# Mutating an antibody Fv against a Fusobacterium DUF3848 domain-containing protein

Target sequence: MSKRKKNLEKVIQQCQKTLDRIDEELTKPEPKLTPYDIEMGNFDEVPRLILKEAKKQIKIMMQVLDKNEYMPDYIYPLIDSYLIDTELCDLLFETESIYKKYT

Starting Fv, numbered sequentially along each chain: VH: QVQLKESGPGLVAPSQSLSITCTVSGFSLEFFAVNWIRQPPGKGLEWLGMIRANGSTSYNSALKSRLSITKDNSKSQVFLKMNSLQTDDTARYYCARRTVTLEDGEIIDYWGQGTLVTVSA VL: DIQMTQTTSSLSASLGDRVTISCRASHDIDDELNWYQQKPDGTLKLLIYYAEELVSGVPSRFSGSGSGTDYSLTISNLEQEDVATYFCQQDYDAVRTFGGGTKLEIK

Predicted complex (target, then binder):
């Protein structure tokens, strides 16, 4: 098996792992936020709109597997967040990193 | 069923501009890049450029000053424009798309049939 | 841009022979090298991707090898249907340059 094929298998495995985790999160009830939480920007979970957009982009990444043809941008809202320090956020960053490195 | 089809002028005079339209079906230009390649009669393949999902482009550096690739996502059309044609721009012009299979990472190419463009005085 | 060189522009060989077609890149392309076959009627077909991976449905007598800047396509047990021009193409850079081609004929 060529180095390139092994690298793409890593990307596909990582993407699928993250897609499965997003799907798990989306089956949960939406987090309850107080008016104070919304006003202060106190979100300790990735917002669902961001998760749905990330899922869409990760599916495209798996179909293209070439950063020269498709570069995701789902991580940009997460970069600016002061409060997102979750396993799911880490997966989203790691998935983007692995895609860029190995495609 | 992914398909690409080129439509061009056939015959063009020297110094004029070439315009070719690639009409695609079976996939969305919002998500996939389209590449342009040409082949002069009896000669090799020359990659011309691509337009990505986000509209950004890359061009063959030798031809960059004469090329423009644009698209209309709603019409599923990609447009190649080449200025200042010379007789050695006579070629069959192709649009093409690439994908990778999920199960084993295999590359699948989709090419149009190509359109012949003759540059003649 | 990355230059792709196929120094042999044509080859002549006999049925059943083993032939090797060479391709050199001006820069290391990290095995991101494709091989295309163009039949005399103009039909173009991808044979090999990532230097050594055979496309489904391509006969196993075709194989690819190489790394870095030097790559090869080998055709064993040559058949009449293998009469074609063979092009390498790098896929490493966004500008996806082709080699000049090697025309294979059977004498």

All structures and binding changes here are computed predictions, not laboratory measurements.

## 1. Heavy Leu102→Glu and light Arg96→Gly

The predicted effect of heavy Leu102→Glu with light Arg96→Gly on binding is unfavorable. In the parent sequence, meaning the best design so far, Leu102 in CDR-H3 packs against target Met62, while Arg96 in CDR-L3 forms salt bridges with target Asp66 and Glu69. The mutant has no reliable pose. Either loss could be responsible, and neither mutation is kept.

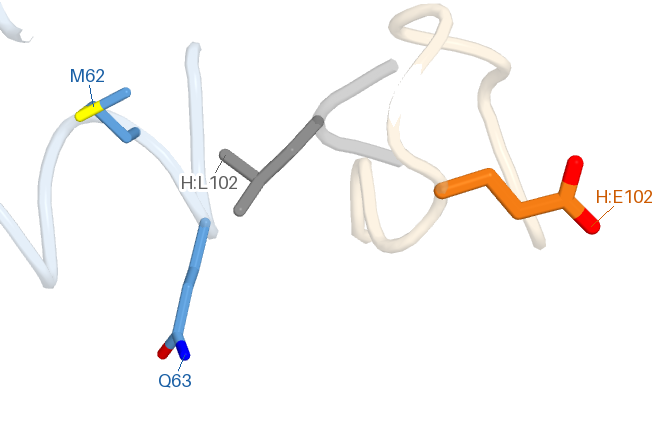
Heavy Leu102→Glu overlaid on the parent pose near target Met62 and Gln63, with the old side chain gray, the new one orange and target residues blue. Only one of the repeated predictions is pictured each time, with dashes for its possible hydrogen bonds; the text goes by what most predictions agree on, which may be fewer bonds.

## 2. Heavy Arg52→Tyr

Seemingly, the heavy Arg52→Tyr mutant has lower predicted affinity than the parent sequence. Arg52 in CDR-H2 hydrogen-bonds to the backbone of target Asn68 and lies against Glu69. The mutant cannot be placed confidently, perhaps because a neutral ring suits this acidic loop less than a flexible cation does. Arginine stays.

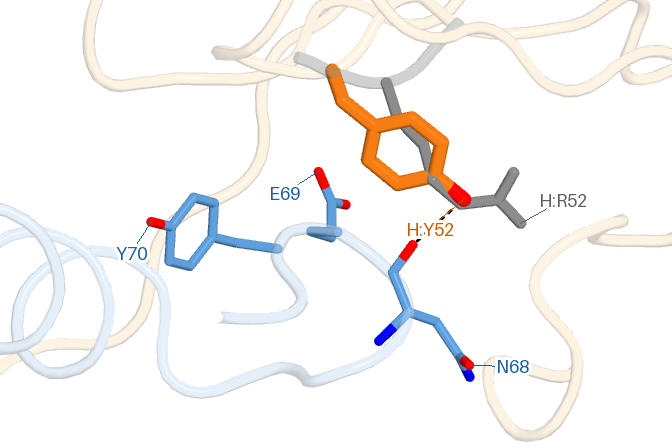
Heavy Arg52→Tyr near target Asn68, Glu69 and Tyr70.

## 3. Light Tyr92→Leu

Once light Tyr92→Leu is made, the binder is expected to grip about as tightly as the parent sequence. Both residues hydrogen-bond to target Asn68 through their own backbone, so the side chain at this CDR-L3 position probably matters little. With nothing gained, tyrosine remains.

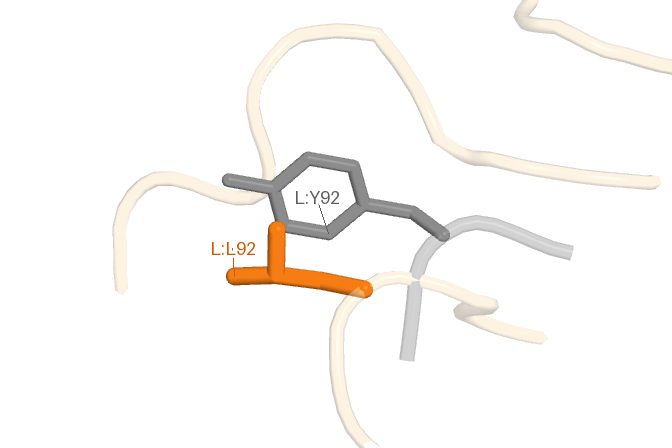
Light Tyr92→Leu, with no target residue close enough to draw.

## 4. Heavy Phe32→His

Heavy Phe32→His is a probable impairment to modelled binding. Phe32 in CDR-H1 rests on target Gln63 and Val64, at the end of a helix. Histidine is smaller and more polar, so it may cover this patch poorly. No dependable pose emerges, and the mutation is dropped.

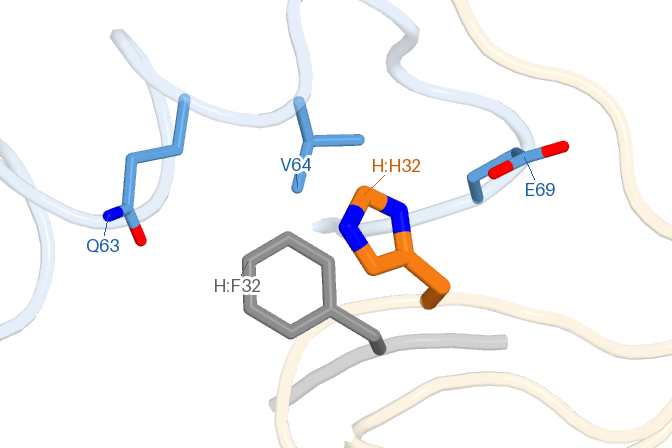
Heavy Phe32→His beside target Gln63, Val64 and Glu69.

## 5. Heavy Val100→Tyr

According to the prediction, the heavy Val100→Tyr mutant binds better than the parent sequence. Valine at this CDR-H3 position touches only target Leu65. Tyrosine also reaches Ile12 and makes a backbone-to-backbone hydrogen bond with Gln63, while light Tyr50 gains packing on target Lys5. The larger ring plausibly fills hydrophobic space that valine leaves open. This mutant becomes the parent sequence.

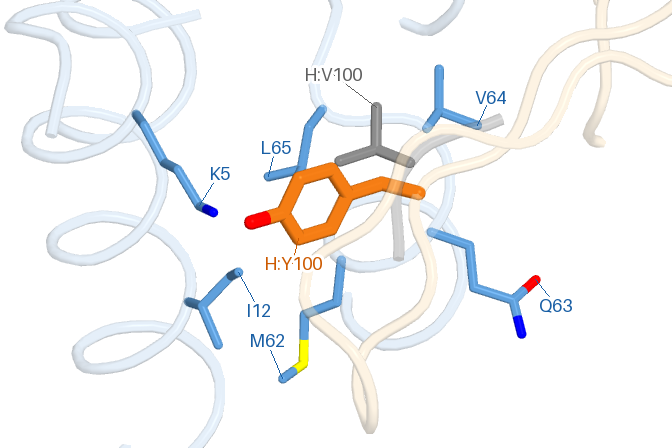
Heavy Val100→Tyr among target Ile12, Gln63 and Leu65.

## 6. Heavy Phe31→Trp and heavy Arg52→His

The computed effect of heavy Phe31→Trp with heavy Arg52→His on binding is strongly unfavorable. Phe31 in CDR-H1 packs on target Lys56 and Ile60, and Arg52 holds the Asn68 backbone. Tryptophan adds bulk, while histidine gives up reach and most of the charge. Without a trustworthy pose or separate mutants, we cannot divide the blame. Both are discarded.

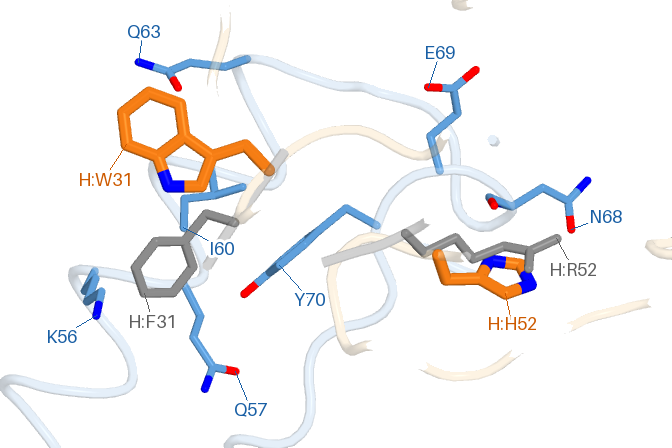
Heavy Phe31→Trp and Arg52→His with target Lys56, Ile60, Asn68 and Glu69.

## 7. Heavy Leu102→Ile

The heavy Leu102→Ile mutant appears to have far lower predicted affinity than the parent sequence. Leu102 now contacts both Ile12 and Met62 of the target, and the mutant's placement is uncertain. Isoleucine is similarly hydrophobic but branches nearer the backbone, which suggests that shape matters here. Leucine is retained.

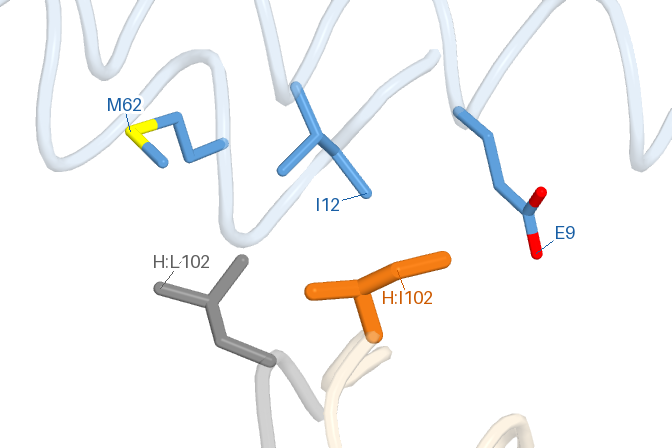
Heavy Leu102→Ile overlaid on the parent pose near target Ile12 and Met62.

## 8. Heavy Phe31→Asp

With heavy Phe31→Asp, the binder is predicted to grip more tightly than the parent sequence. Aspartate still touches target Ile60 but loses the packing on Lys56, so the contacts alone do not explain the gain. A negative charge near that lysine may help, although no salt bridge appears. The mutation is carried forward.

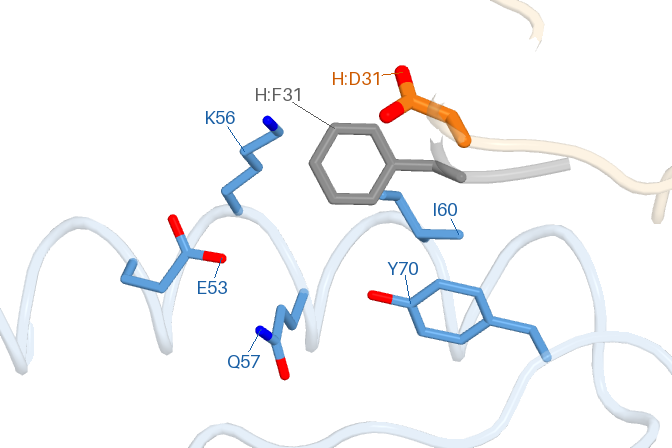
Heavy Phe31→Asp near target Lys56 and Ile60.

## 9. Light Tyr50→Lys

Light Tyr50→Lys is a probable major impairment to computed binding. Tyr50 in CDR-L2 lies across Arg4, Lys5 and Leu8 of the target's first helix. Lysine removes that flat surface and brings a positive charge toward two others, which may be why no convincing pose is found. Tyrosine stays.

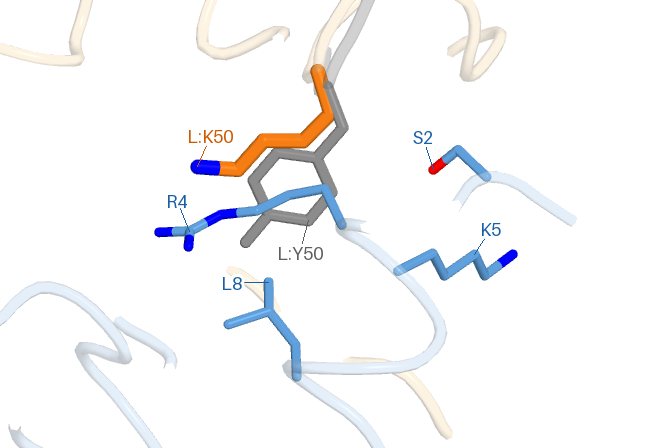
Light Tyr50→Lys facing target Arg4, Lys5 and Leu8.

## 10. Heavy Arg52→Trp

The heavy Arg52→Trp mutant is predicted to bind much worse than the parent sequence. Arginine's hydrogen bond to target Asn68 and its packing on Asn68 and Glu69 give way to an unreliable pose. As with tyrosine and histidine, a ring seems a poor substitute for a long, charged donor. It is not adopted.

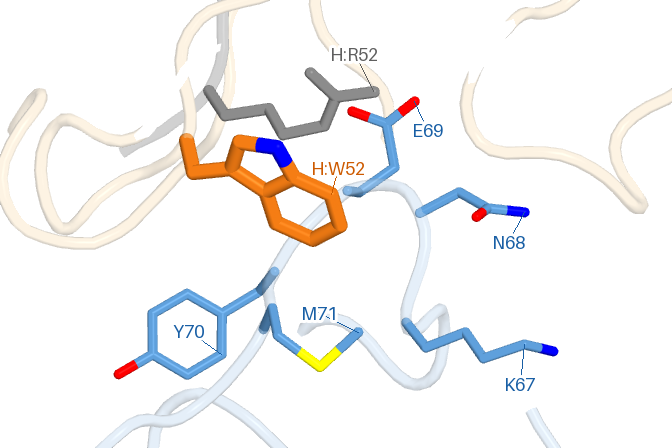
Heavy Arg52→Trp beside target Asn68, Glu69 and Tyr70.

## 11. Light Glu32→Asp and light Asp91→Thr

The predicted effect of light Glu32→Asp with light Asp91→Thr on binding is favorable. In CDR-L1, the shorter Asp32 keeps the salt bridge to target Arg4 but no longer packs on it. In CDR-L3, Asp91 grazes target Asp66 and Asn68, and threonine grazes only Asp66. Light Glu53 also loses packing on target Ser2. Removing an acid near Asp66 may ease repulsion, but neither mutation can be credited alone. Both enter the parent sequence.

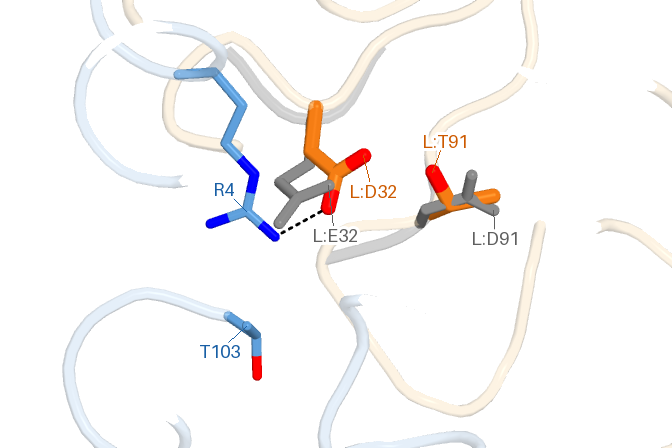
Light Glu32→Asp and Asp91→Thr, with target Arg4 and Thr103.

## 12. Light Asp93→Thr

Seemingly, the light Asp93→Thr mutant has much lower computed affinity than the parent sequence. Both side chains at this CDR-L3 position merely brush target Asn68, so the contacts offer no explanation. Aspartate remains.

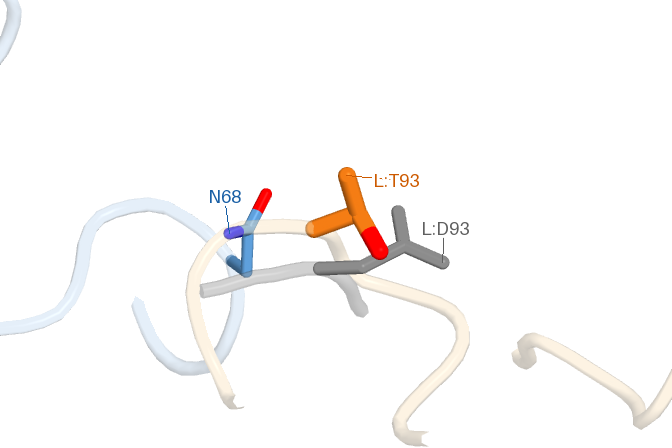
Light Asp93→Thr near target Asn68.

## 13. Light Glu53→Phe

Once light Glu53→Phe is made, the binder is expected to grip far more loosely than the parent sequence. Glu53 in CDR-L2 hydrogen-bonds to the backbone and side chain of target Ser2. Phenylalanine cannot, though it keeps packing on Lys5 and reaches Met1.

Elsewhere, light Asp31 gains packing on Ser2 and light Glu52 loses it. The salt bridge from light Asp30 to target Lys3 disappears, as does the backbone hydrogen bond from heavy Gly105 to Lys5. The new packing apparently cannot repay these polar losses, and glutamate stays.

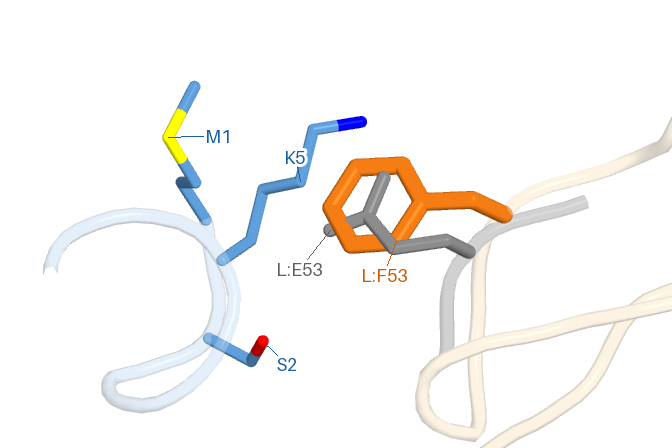
Light Glu53→Phe beside target Met1, Ser2 and Lys5.

## 14. Light Arg96→Tyr

Light Arg96→Tyr is a probable severe setback for modelled binding. Arginine pairs with both Asp66 and Glu69 in the target loop, and neutral tyrosine can form neither salt bridge. That likely accounts for the lack of a credible pose. The mutation is rejected.

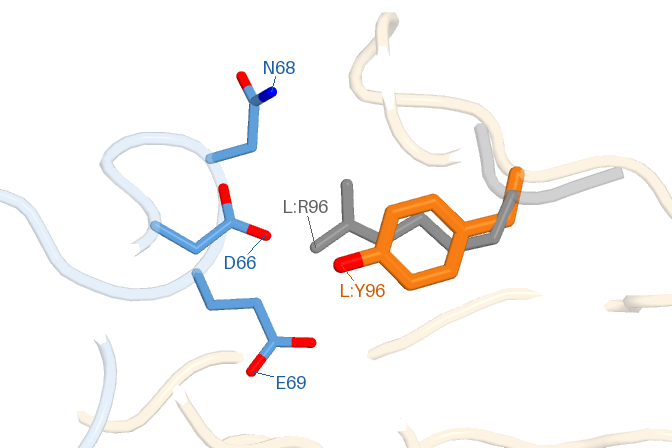
Light Arg96→Tyr overlaid on the parent pose near target Asp66 and Glu69.

## 15. Light Arg96→Lys

According to the prediction, the light Arg96→Lys mutant binds far worse than the parent sequence. Its pose is uncertain even though the charge is preserved. Arginine's broad guanidinium group can probably span target Asp66 and Glu69 in a way that a single amine cannot, so arginine stays.

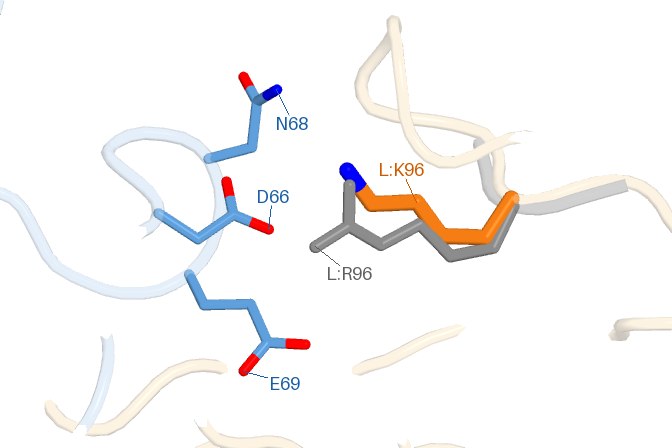
Light Arg96→Lys overlaid on the parent pose near target Asp66 and Glu69.

## 16. Heavy Gly105→Asn

Heavy Gly105→Asn has a favorable predicted effect on binding. This CDR-H3 position keeps its backbone hydrogen bond to target Lys5, and the new amide adds one to Glu9, a helical turn away. Light Asp30 also gains a salt bridge with target Arg4, and light Asp32 gains packing on it. These additions plausibly steady the hold on the first helix. The mutant becomes the parent sequence.

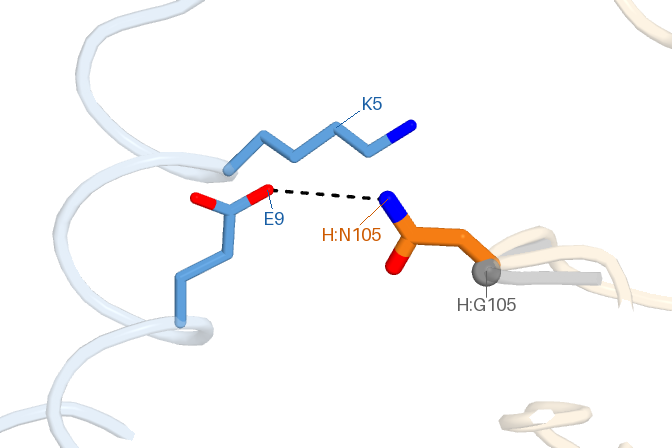
Heavy Gly105→Asn with target Lys5 and Glu9.

## 17. Light Asp93→Thr

This time, the light Asp93→Thr mutant seems to have about the same predicted affinity as the parent sequence. Either residue only skims target Asn68, while light Asp30 loses its salt bridge to Arg4. Heavy Asn105, the only difference from mutant 12, may cushion the change, but the contacts do not settle this. Aspartate is kept.

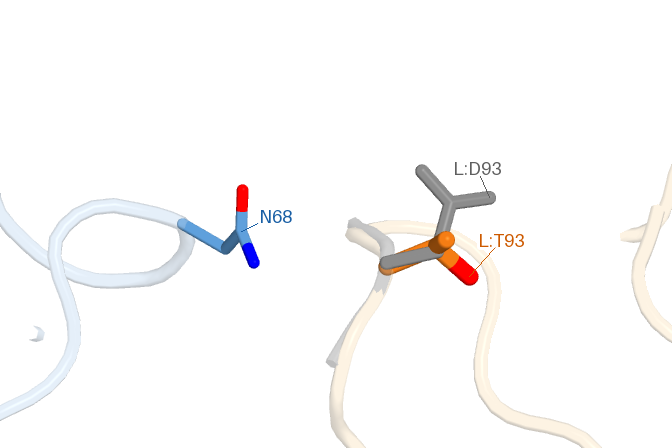
Light Asp93→Thr beside target Asn68.

## 18. Heavy Thr101→Asp

With heavy Thr101→Asp, the binder is predicted to grip much more loosely than the parent sequence. Thr101 has no consistent target contact and the mutant has no reliable pose, so contacts cannot explain this. A charge between Tyr100 and Leu102 might disturb CDR-H3. Threonine stays.

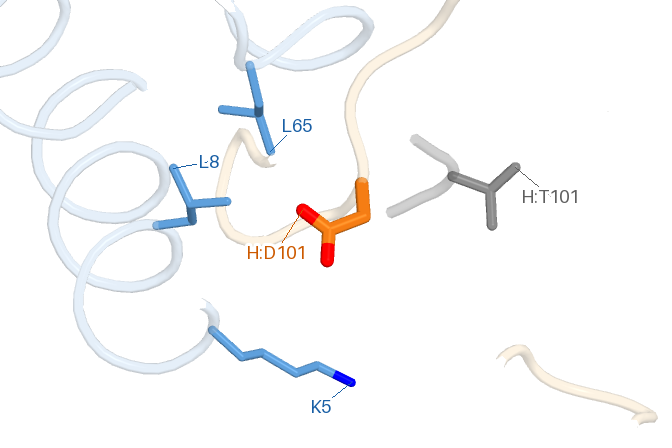
Heavy Thr101→Asp overlaid on the parent pose near target Lys5, Leu8 and Leu65.

## What this target wants from a binder

The best design is mutant 16, carrying heavy Phe31→Asp, Val100→Tyr and Gly105→Asn with light Glu32→Asp and Asp91→Thr. It has a confidently modelled interface and is predicted to bind far better than the starting Fv.

Final sequence: VH: QVQLKESGPGLVAPSQSLSITCTVSGFSLEDFAVNWIRQPPGKGLEWLGMIRANGSTSYNSALKSRLSITKDNSKSQVFLKMNSLQTDDTARYYCARRTYTLEDNEIIDYWGQGTLVTVSA VL: DIQMTQTTSSLSASLGDRVTISCRASHDIDDDLNWYQQKPDGTLKLLIYYAEELVSGVPSRFSGSGSGTDYSLTISNLEQEDVATYFCQQTYDAVRTFGGGTKLEIK

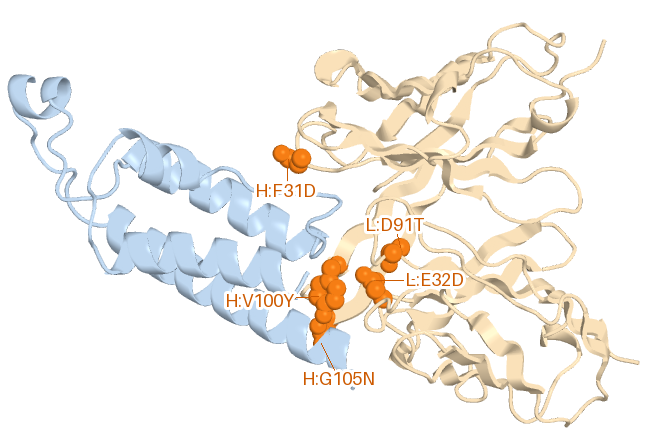
The final complex, with the target pale blue, the binder pale orange and side chains that differ from the start as orange spheres.

At the target's basic N-terminus, the predictions favor acids and an aromatic ring. Light Asp30 and Asp32 pair with Arg4, light Glu52 and Glu53 hydrogen-bond to Ser2, and light Tyr50 covers Arg4, Lys5 and Leu8. Heavy Asn105 supplies a small polar side chain for Glu9.

Over target Ile12, Met62, Val64 and Leu65, they favor well-fitted hydrophobic groups: heavy Phe32, Tyr100 and Leu102. Beside Ile60, heavy position 31 does better with aspartate than with phenylalanine. The acidic loop from Asp66 to Glu69 calls for arginine at both heavy 52 and light 96.

The predictions argue against replacing either arginine, putting a positive charge at light 50 or an acid at heavy 101, and trading the hydrogen bonds of light Glu53 for a ring. Even conservative swaps deserve caution, since isoleucine at heavy 102 and lysine at light 96 both sharply weaken predicted binding.